Side-chain changes in a minibinder designed against a DnaD domain-containing protein

The target is a DnaD domain-containing protein from Paenibacillus, possibly just one domain of it: MERLIKSIDISDQLGLHGELGIEALRTIKDNRDQLNIDESVKEHMIWYYFTKQDWSDSILAEVIKIYEQNSYIALESTVVSALKQGNVEEHQIEIIRRAFNKKEIVKQIGKWLERNQKEI

The starting design is a helical minibinder of 71 residues: PTEREIFEAAYEVLLEGYKMYKAGRSEEEVVRFLEREAEDFESDDPDDERLFRSFMDSFIMLFRFMVARDQ

Predicted starting complex, target first:
Amino acid sequence: MERLIKSIDISDQLGLHGELGIEALRTIKDNRDQLNIDESVKEHMIWYYFTKQDWSDSILAEVIKIYEQNSYIALESTVVSALKQGNVEEHQIEIIRRAFNKKEIVKQIGKWLERNQKEI
Amino acid sequence: PTEREIFEAAYEVLLEGYKMYKAGRSEEEVVRFLEREAEDFESDDPDDERLFRSFMDSFIMLFRFMVARDQ
Repeated sequence: MERLIKSIDISDQLGLHGELGIEALRTIKDNRDQLNIDESVKEHMIWYYFTKQDWSDSILAEVIKIYEQNSYIALESTVVSALKQGNVEEHQIEIIRRAFNKKEIVKQIGKWLERNQKEI
Repeated sequence: PTEREIFEAAYEVLLEGYKMYKAGRSEEEVVRFLEREAEDFESDDPDDERLFRSFMDSFIMLFRFMVARDQ
């Protein structure tokens, strides 16, 4: 976890906006017993952080890692958005299917497959 | 404005405070800035003002924990 966060931060591609997002989420996670942040605030922070990221295998891996620890609706929304926008690649579909067994995501995977099979 | 737009406005204030801190301003200076911005937010709808202040209160708490972690 720490090496991944440092690797992203060092890239300078994130800037202070990305650095703040990572540090804030980590601080909330590490201090959950003493820092009582409203769930709505946590959901908005997670959503906002991931809307600033370019979709990639690394972003999908991080979304899944956080989701396995806490199934935030914002992470489901992030995946749904990526599917709708056509940012998801074919090799990611099975990864998403395994990690997110939710009706809306299954529906959006179906729509993604239909679009990519019917483009021709 | 939507709830997400109000959140984004509050987050941008937090980001400004974070920039001040990284530039060498003290924790207390940044907290005073965040508290002032929380009080200075104006909207036609008082529910929006209340929501913004709620987000800012959470961000002030969060900032203090973030700074404590650096020490």

The site is mostly helical. The binder's first helix lies against target His44, Met45, Trp47 and Tyr48 and continues to Leu16, His17, Glu19 and Leu20. Its third helix covers target Ala24, Thr27 and Val41 and a loop containing Asn31, Gln34 and Leu35.

Nothing here comes from the laboratory: every structure and every outcome is computed. Each variant is made from, and compared with, the best design so far, called the template. Changes are carried forward only when they improve on it.

The first variant combines K19M and F65K. Binder Lys19, in the first helix, grazes target Leu16, while Phe65, in the third, rests on target Asn31, Gln34 and Leu35. The pair is predicted to diminish binding greatly, and no reliable complex emerges. A flexible, charged lysine is probably a poor substitute for a flat ring against this loop, though either change could be responsible.

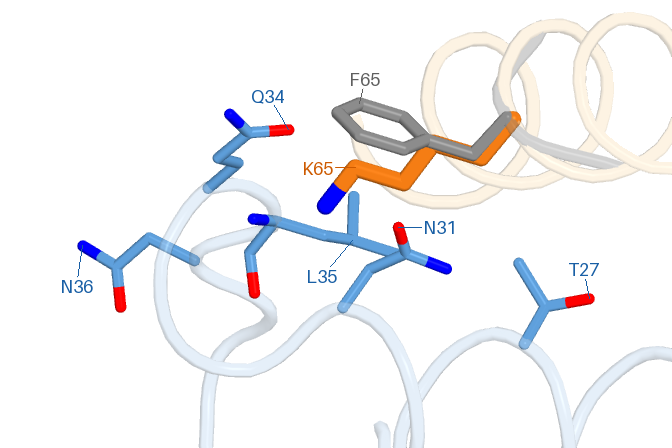
F65K overlaid on the template's pose near target Asn31, Gln34 and Leu35, with the old side chain gray, the new one orange and target residues blue. In every panel, a dashed line is a polar contact in that particular model; only those that persist from model to model count as bonds in the text.

L62Q alters a third-helix leucine that sits among target Ala24, Thr27, Ile28 and Met45. Predicted affinity falls steeply, and the binder's placement becomes uncertain. These neighbors are largely nonpolar, so a glutamine amide would probably give up water without finding enough hydrogen-bond partners.

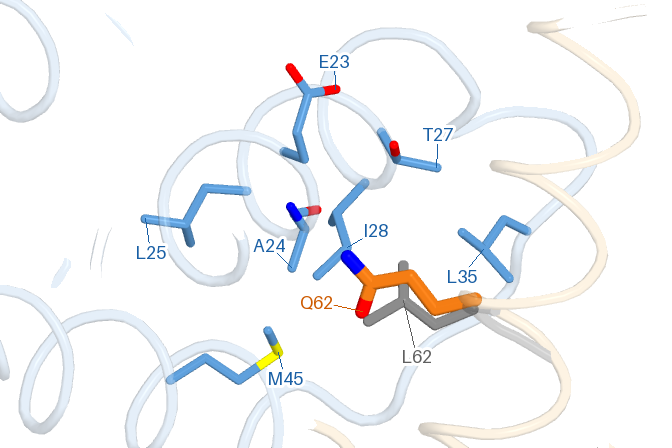
L62Q overlaid on the template's pose among target Ala24, Thr27, Ile28 and Met45.

F7V and E8K change adjacent first-helix residues. Binder Phe7 lies against target His44, Met45 and Tyr48, and Glu8 leans on Tyr48. This variant is predicted to bind more weakly. Lys8 still meets Tyr48, but Val7 reaches only His44, and binder Tyr11 loses a hydrogen bond to the backbone of target Gly21. Valine may be too short for this space, although the charge reversal could also contribute.

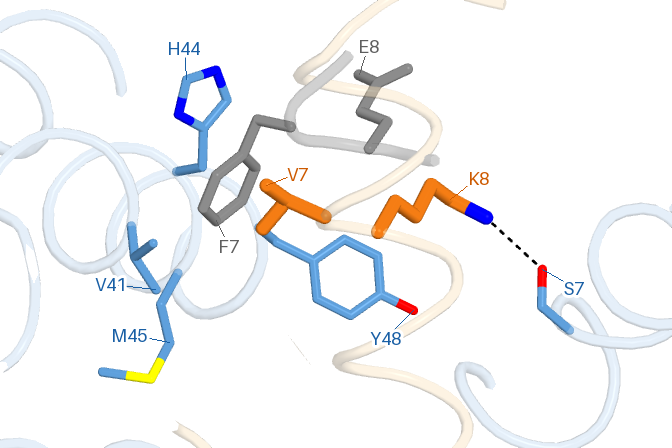
F7V and E8K beside target His44, Met45 and Tyr48.

Near the start of the same helix, E3L and R4K replace residues touching target His44 and Trp47, respectively. Predicted affinity falls. Both new side chains keep those partners, and Tyr11 again loses its bond to Gly21. The contacts do not show which change is costly.

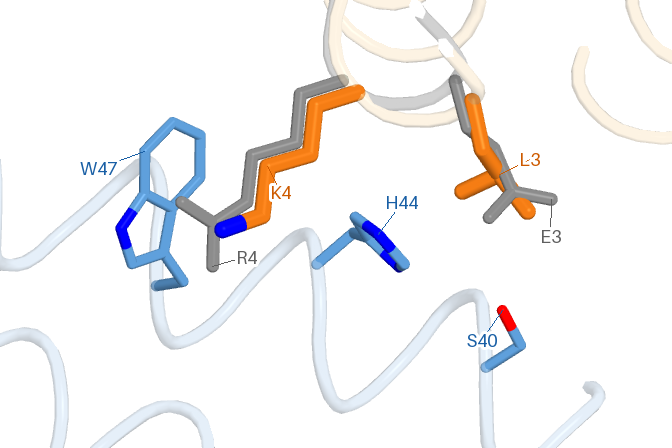
E3L and R4K beside target His44 and Trp47.

F7N with F65I removes both the ring against target His44, Met45 and Tyr48 and the ring on the Asn31 to Leu35 loop. The variant is predicted to bind far more weakly, with no dependable pose. Shrinking side chains at both ends of the interface may leave too little packing to hold the binder in place.

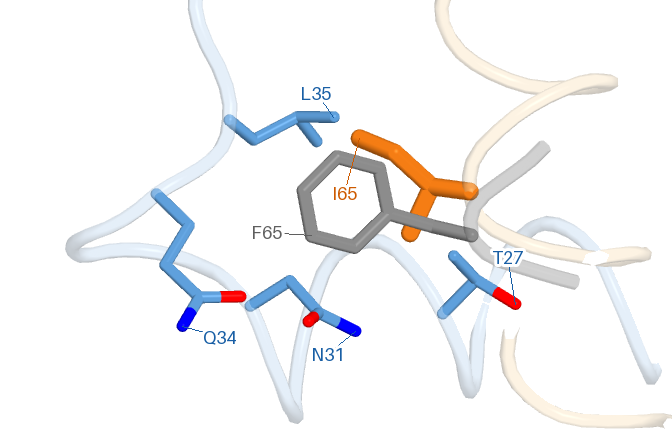
F65I near target Thr27, Asn31, Gln34 and Leu35.

E8Y and F65H put new rings where the binder meets target Tyr48 and the same loop. Together they are predicted to diminish binding sharply. Tyr8 stays on Tyr48, His65 retains Asn31 and Leu35 but not Gln34, and binder Tyr11 gains target Met45. The smaller, more polar histidine may cover the loop less well, but these modest shifts hardly account for so large a loss.

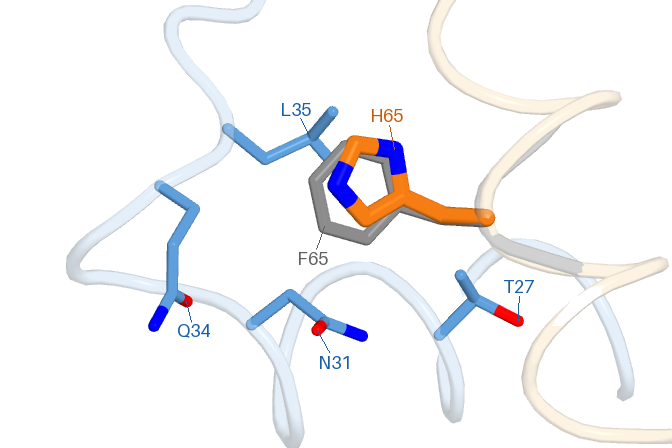
F65H near target Asn31, Gln34 and Leu35, with the template overlaid on the variant's pose.

F65L changes only the ring on target Asn31, Gln34 and Leu35. Predicted affinity drops. Leu65 trades Gln34 for Thr27, and binder Glu3 gains a hydrogen bond to target His44. Since leucine is also nonpolar, the loop seems to favor the breadth of phenylalanine as well as its hydrophobicity.

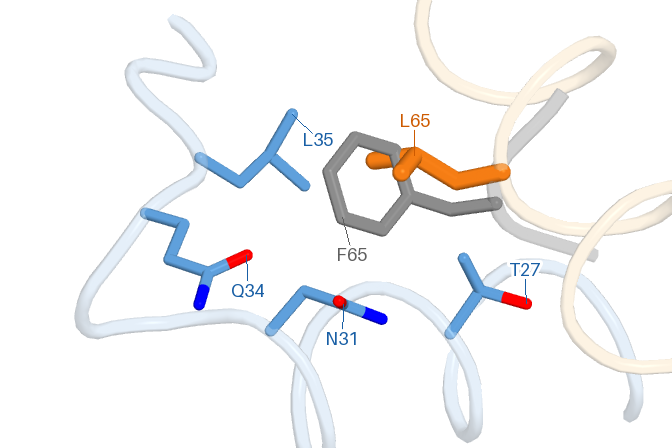
F65L among target Thr27, Asn31, Gln34 and Leu35.

Y11Q and M61F involve both binding helices. Binder Tyr11 contacts target His17, Leu20 and Tyr48 and hydrogen-bonds to the backbone of His17 and Gly21, while Met61 touches target Leu35. The predicted loss of affinity is large, and no trustworthy pose remains. Glutamine can form hydrogen bonds but lacks tyrosine's reach and surface, which makes it the likelier cause, though it is not tested alone.

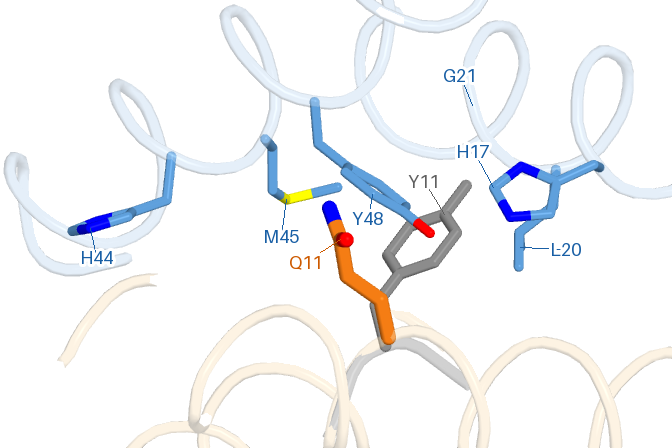
Y11Q overlaid on the template's pose near target His17, Leu20, Gly21 and Tyr48.

F7N by itself replaces the ring against target His44, Met45 and Tyr48. It is predicted to diminish binding. Like valine, asparagine reaches only His44, suggesting that the position needs enough bulk to meet Met45 and Tyr48. The loss is smaller than when F65I accompanies it, implying that isoleucine adds a cost of its own.

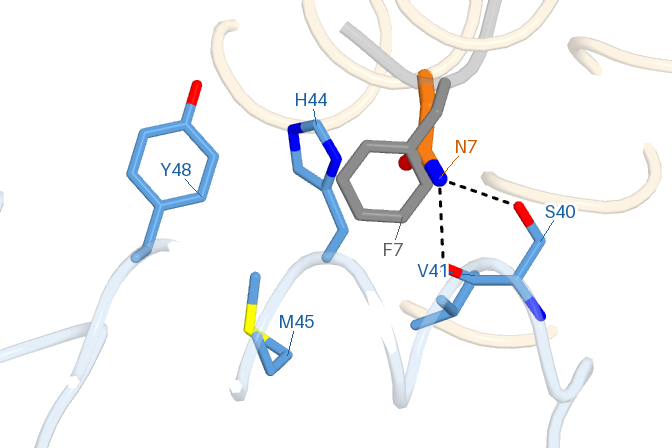
F7N beside target His44, Met45 and Tyr48.

F59I replaces a third-helix ring that only brushes target Val41 and Met45. The variant is predicted to bind more tightly and becomes the template. Ile59 makes no lasting target contact, but other binder residues shift. Glu3 hydrogen-bonds to target His44, Tyr11 gains Met45 and Ser58 gains Ile37, while Tyr11 loses its Gly21 bond and Leu62 leaves Ala24 and Ile28. The smaller side chain may let the helices settle differently on the target.

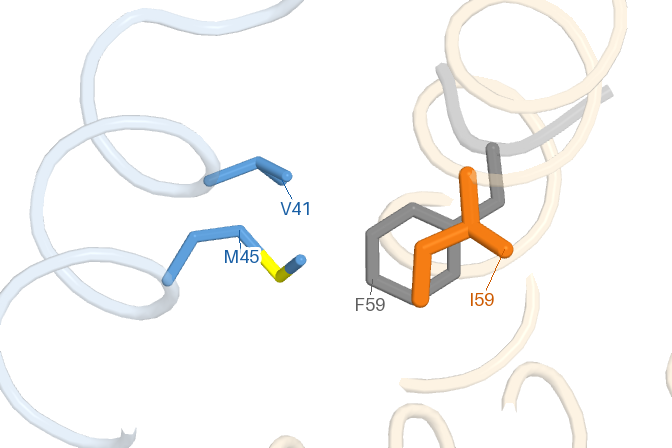
F59I near target Val41 and Met45.

R69Q lies near the end of the third helix, where binder Arg69 now forms a salt bridge with target Asp30 and rests against the like-charged Arg26. Predicted affinity is about the same, so the template stays. Gln69 hydrogen-bonds to target Thr27 and Asn31. These bonds and the relief from repulsion may offset the lost salt bridge.

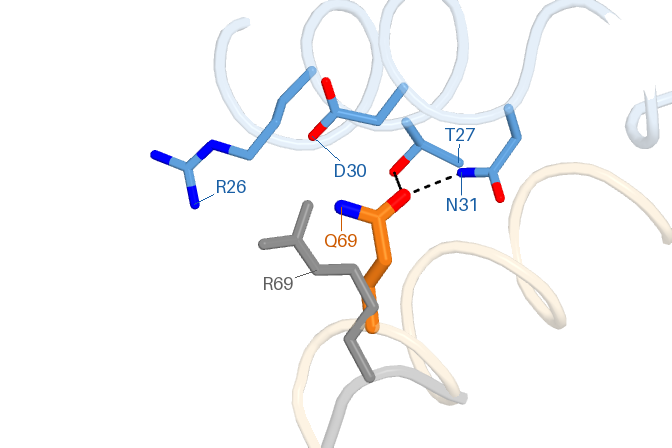
R69Q among target Arg26, Thr27, Asp30 and Asn31.

L14F and F55Y enlarge binder Leu14, which touches target Leu20, and Phe55, which lies on target Val41 and His44. Predicted binding is essentially unchanged, and neither is kept. Both retain their partners, and Tyr55 hydrogen-bonds to His44 while binder Glu3 loses contact with it. One bond to the histidine may simply replace another.

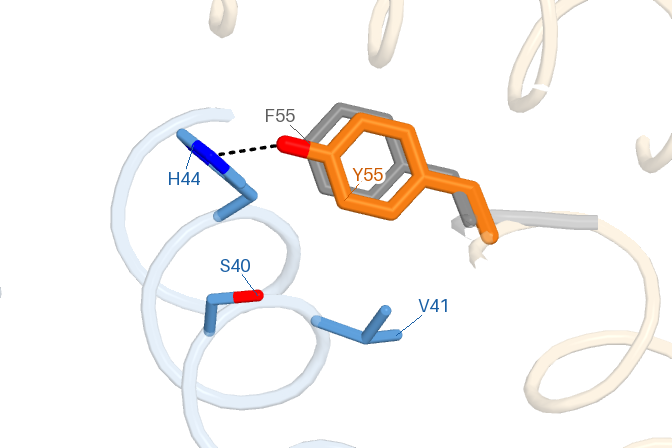
F55Y beside target Val41 and His44.

Next, F55Y, at the same ring on Val41 and His44, is paired with S58A. Binder Ser58 fits against target Ile37 and Val41 and hydrogen-bonds to the backbone of Asp38. Predicted affinity falls sharply, leaving the pose unresolved. Because Tyr55 is tolerated alongside Phe14, suspicion rests on the missing serine hydroxyl, which is well suited to bonding with exposed loop backbone.

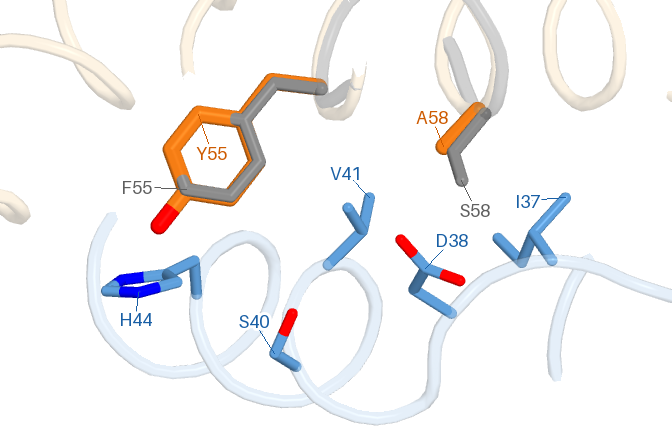
S58A and F55Y overlaid on the template's pose near target Ile37, Asp38, Val41 and His44.

Y18F and S58W change that serine beside target Asp38 along with binder Tyr18, which contacts target Glu19 and Leu20 and hydrogen-bonds to Glu19. This variant is predicted to bind much more weakly and has no convincing pose. Both hydroxyl groups are gone, and tryptophan may crowd the loop, but these effects cannot be separated.

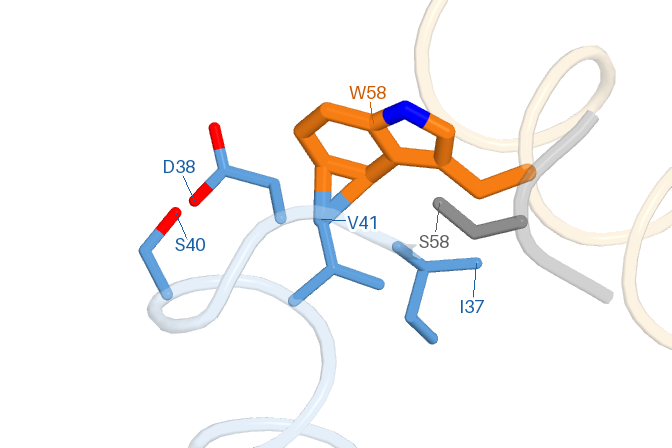
S58W near target Ile37, Asp38 and Val41.

A9L and E28D alter residues in the binder's first and second helices, neither in regular contact with the target. The pair is predicted to boost binding, and both changes enter the template. The new side chains make no consistent target contact either, so the interface does not explain the gain.

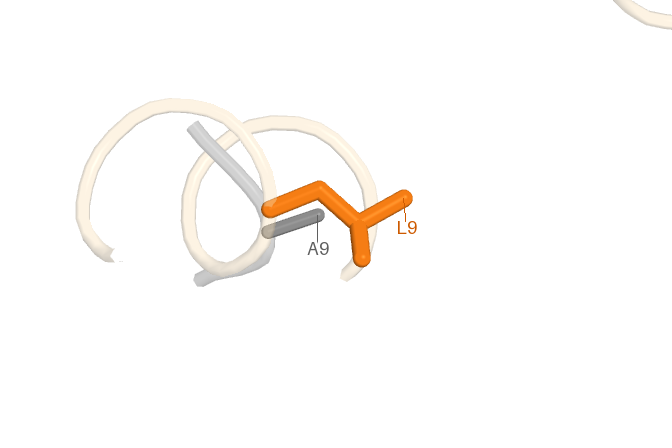
A9L, with no target residue close enough to be drawn.

R4M and M61Y replace binder Arg4, on target Trp47, and Met61, which now touches target Ile37. Predicted affinity rises, and both are carried forward. Met4 spreads across His44, Trp47 and Tyr48, and Tyr61 covers Leu35, Asn36 and Ile37. Binder Glu37 also gains a salt bridge with target Arg3, while Leu62 gains Leu35 and Phe65 gains Thr27. Methionine suits an aromatic cluster and tyrosine suits a partly polar loop, so either or both may help.

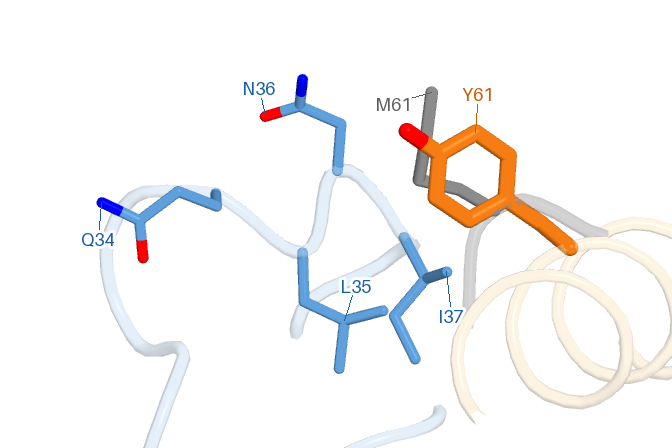
M61Y against target Leu35, Asn36 and Ile37.

K22L replaces a first-helix lysine that forms a salt bridge with target Glu19. It is predicted to diminish binding greatly and is not kept. Leu22 only grazes target Leu16, binder Tyr18 moves from Glu19 to Leu16, and the bridge from binder Glu37 to target Arg3 disappears. The lysine's charge probably holds Glu19 where Tyr18 can also bond to it.

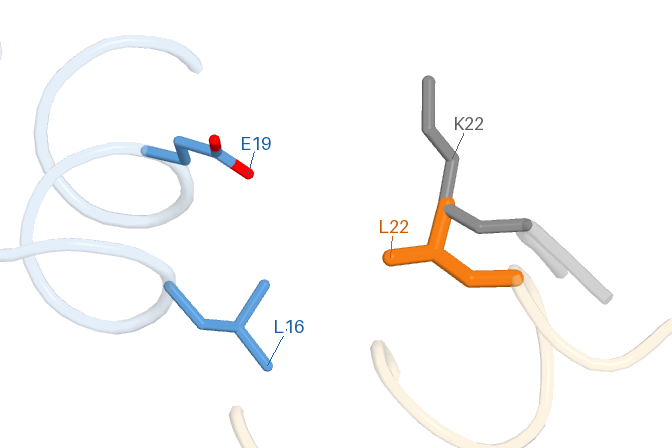
K22L near target Leu16 and Glu19.

The best design carries R4M, A9L, E28D, F59I and M61Y and is predicted to bind far more tightly than the start. Its interface is modelled with confidence, and in it Leu9 touches target Met1. Its sequence is: PTEMEIFELAYEVLLEGYKMYKAGRSEDEVVRFLEREAEDFESDDPDDERLFRSFMDSIIYLFRFMVARDQ

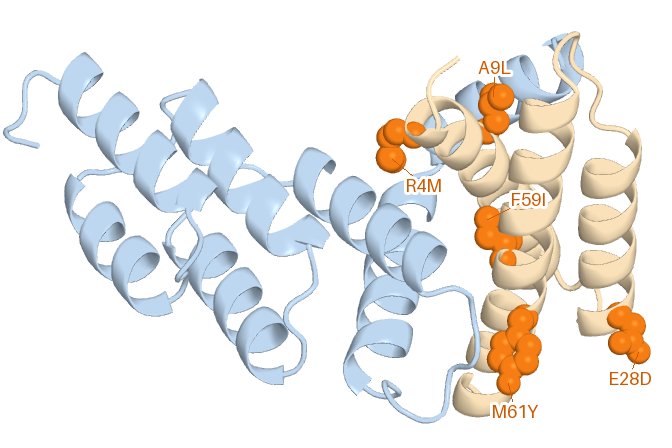
The final complex, with the target pale blue, the binder pale orange and side chains that differ from the start shown as orange spheres.

For this target, the predictions favor broad nonpolar packing from both binding helices. Single changes support phenylalanine at binder position 7 against target His44, Met45 and Tyr48, leucine at 62 near Thr27, and phenylalanine at 65 on the Asn31 to Leu35 loop. They also support lysine at 22 opposite Glu19, and isoleucine over phenylalanine at 59, just off the interface.

Paired changes point less firmly to binder Tyr11 against target His17, Leu20 and Tyr48, a small hydroxyl at 58 for the Asp38 backbone, Met4 on the aromatic cluster and Tyr61 along the loop. Positions 14, 55 and 69 appear to tolerate the substitutions tried. The predictions argue against shrinking the rings at 7, 11 and 65, placing a polar group at 62, and removing the side chains that bond to target Glu19 and Asp38.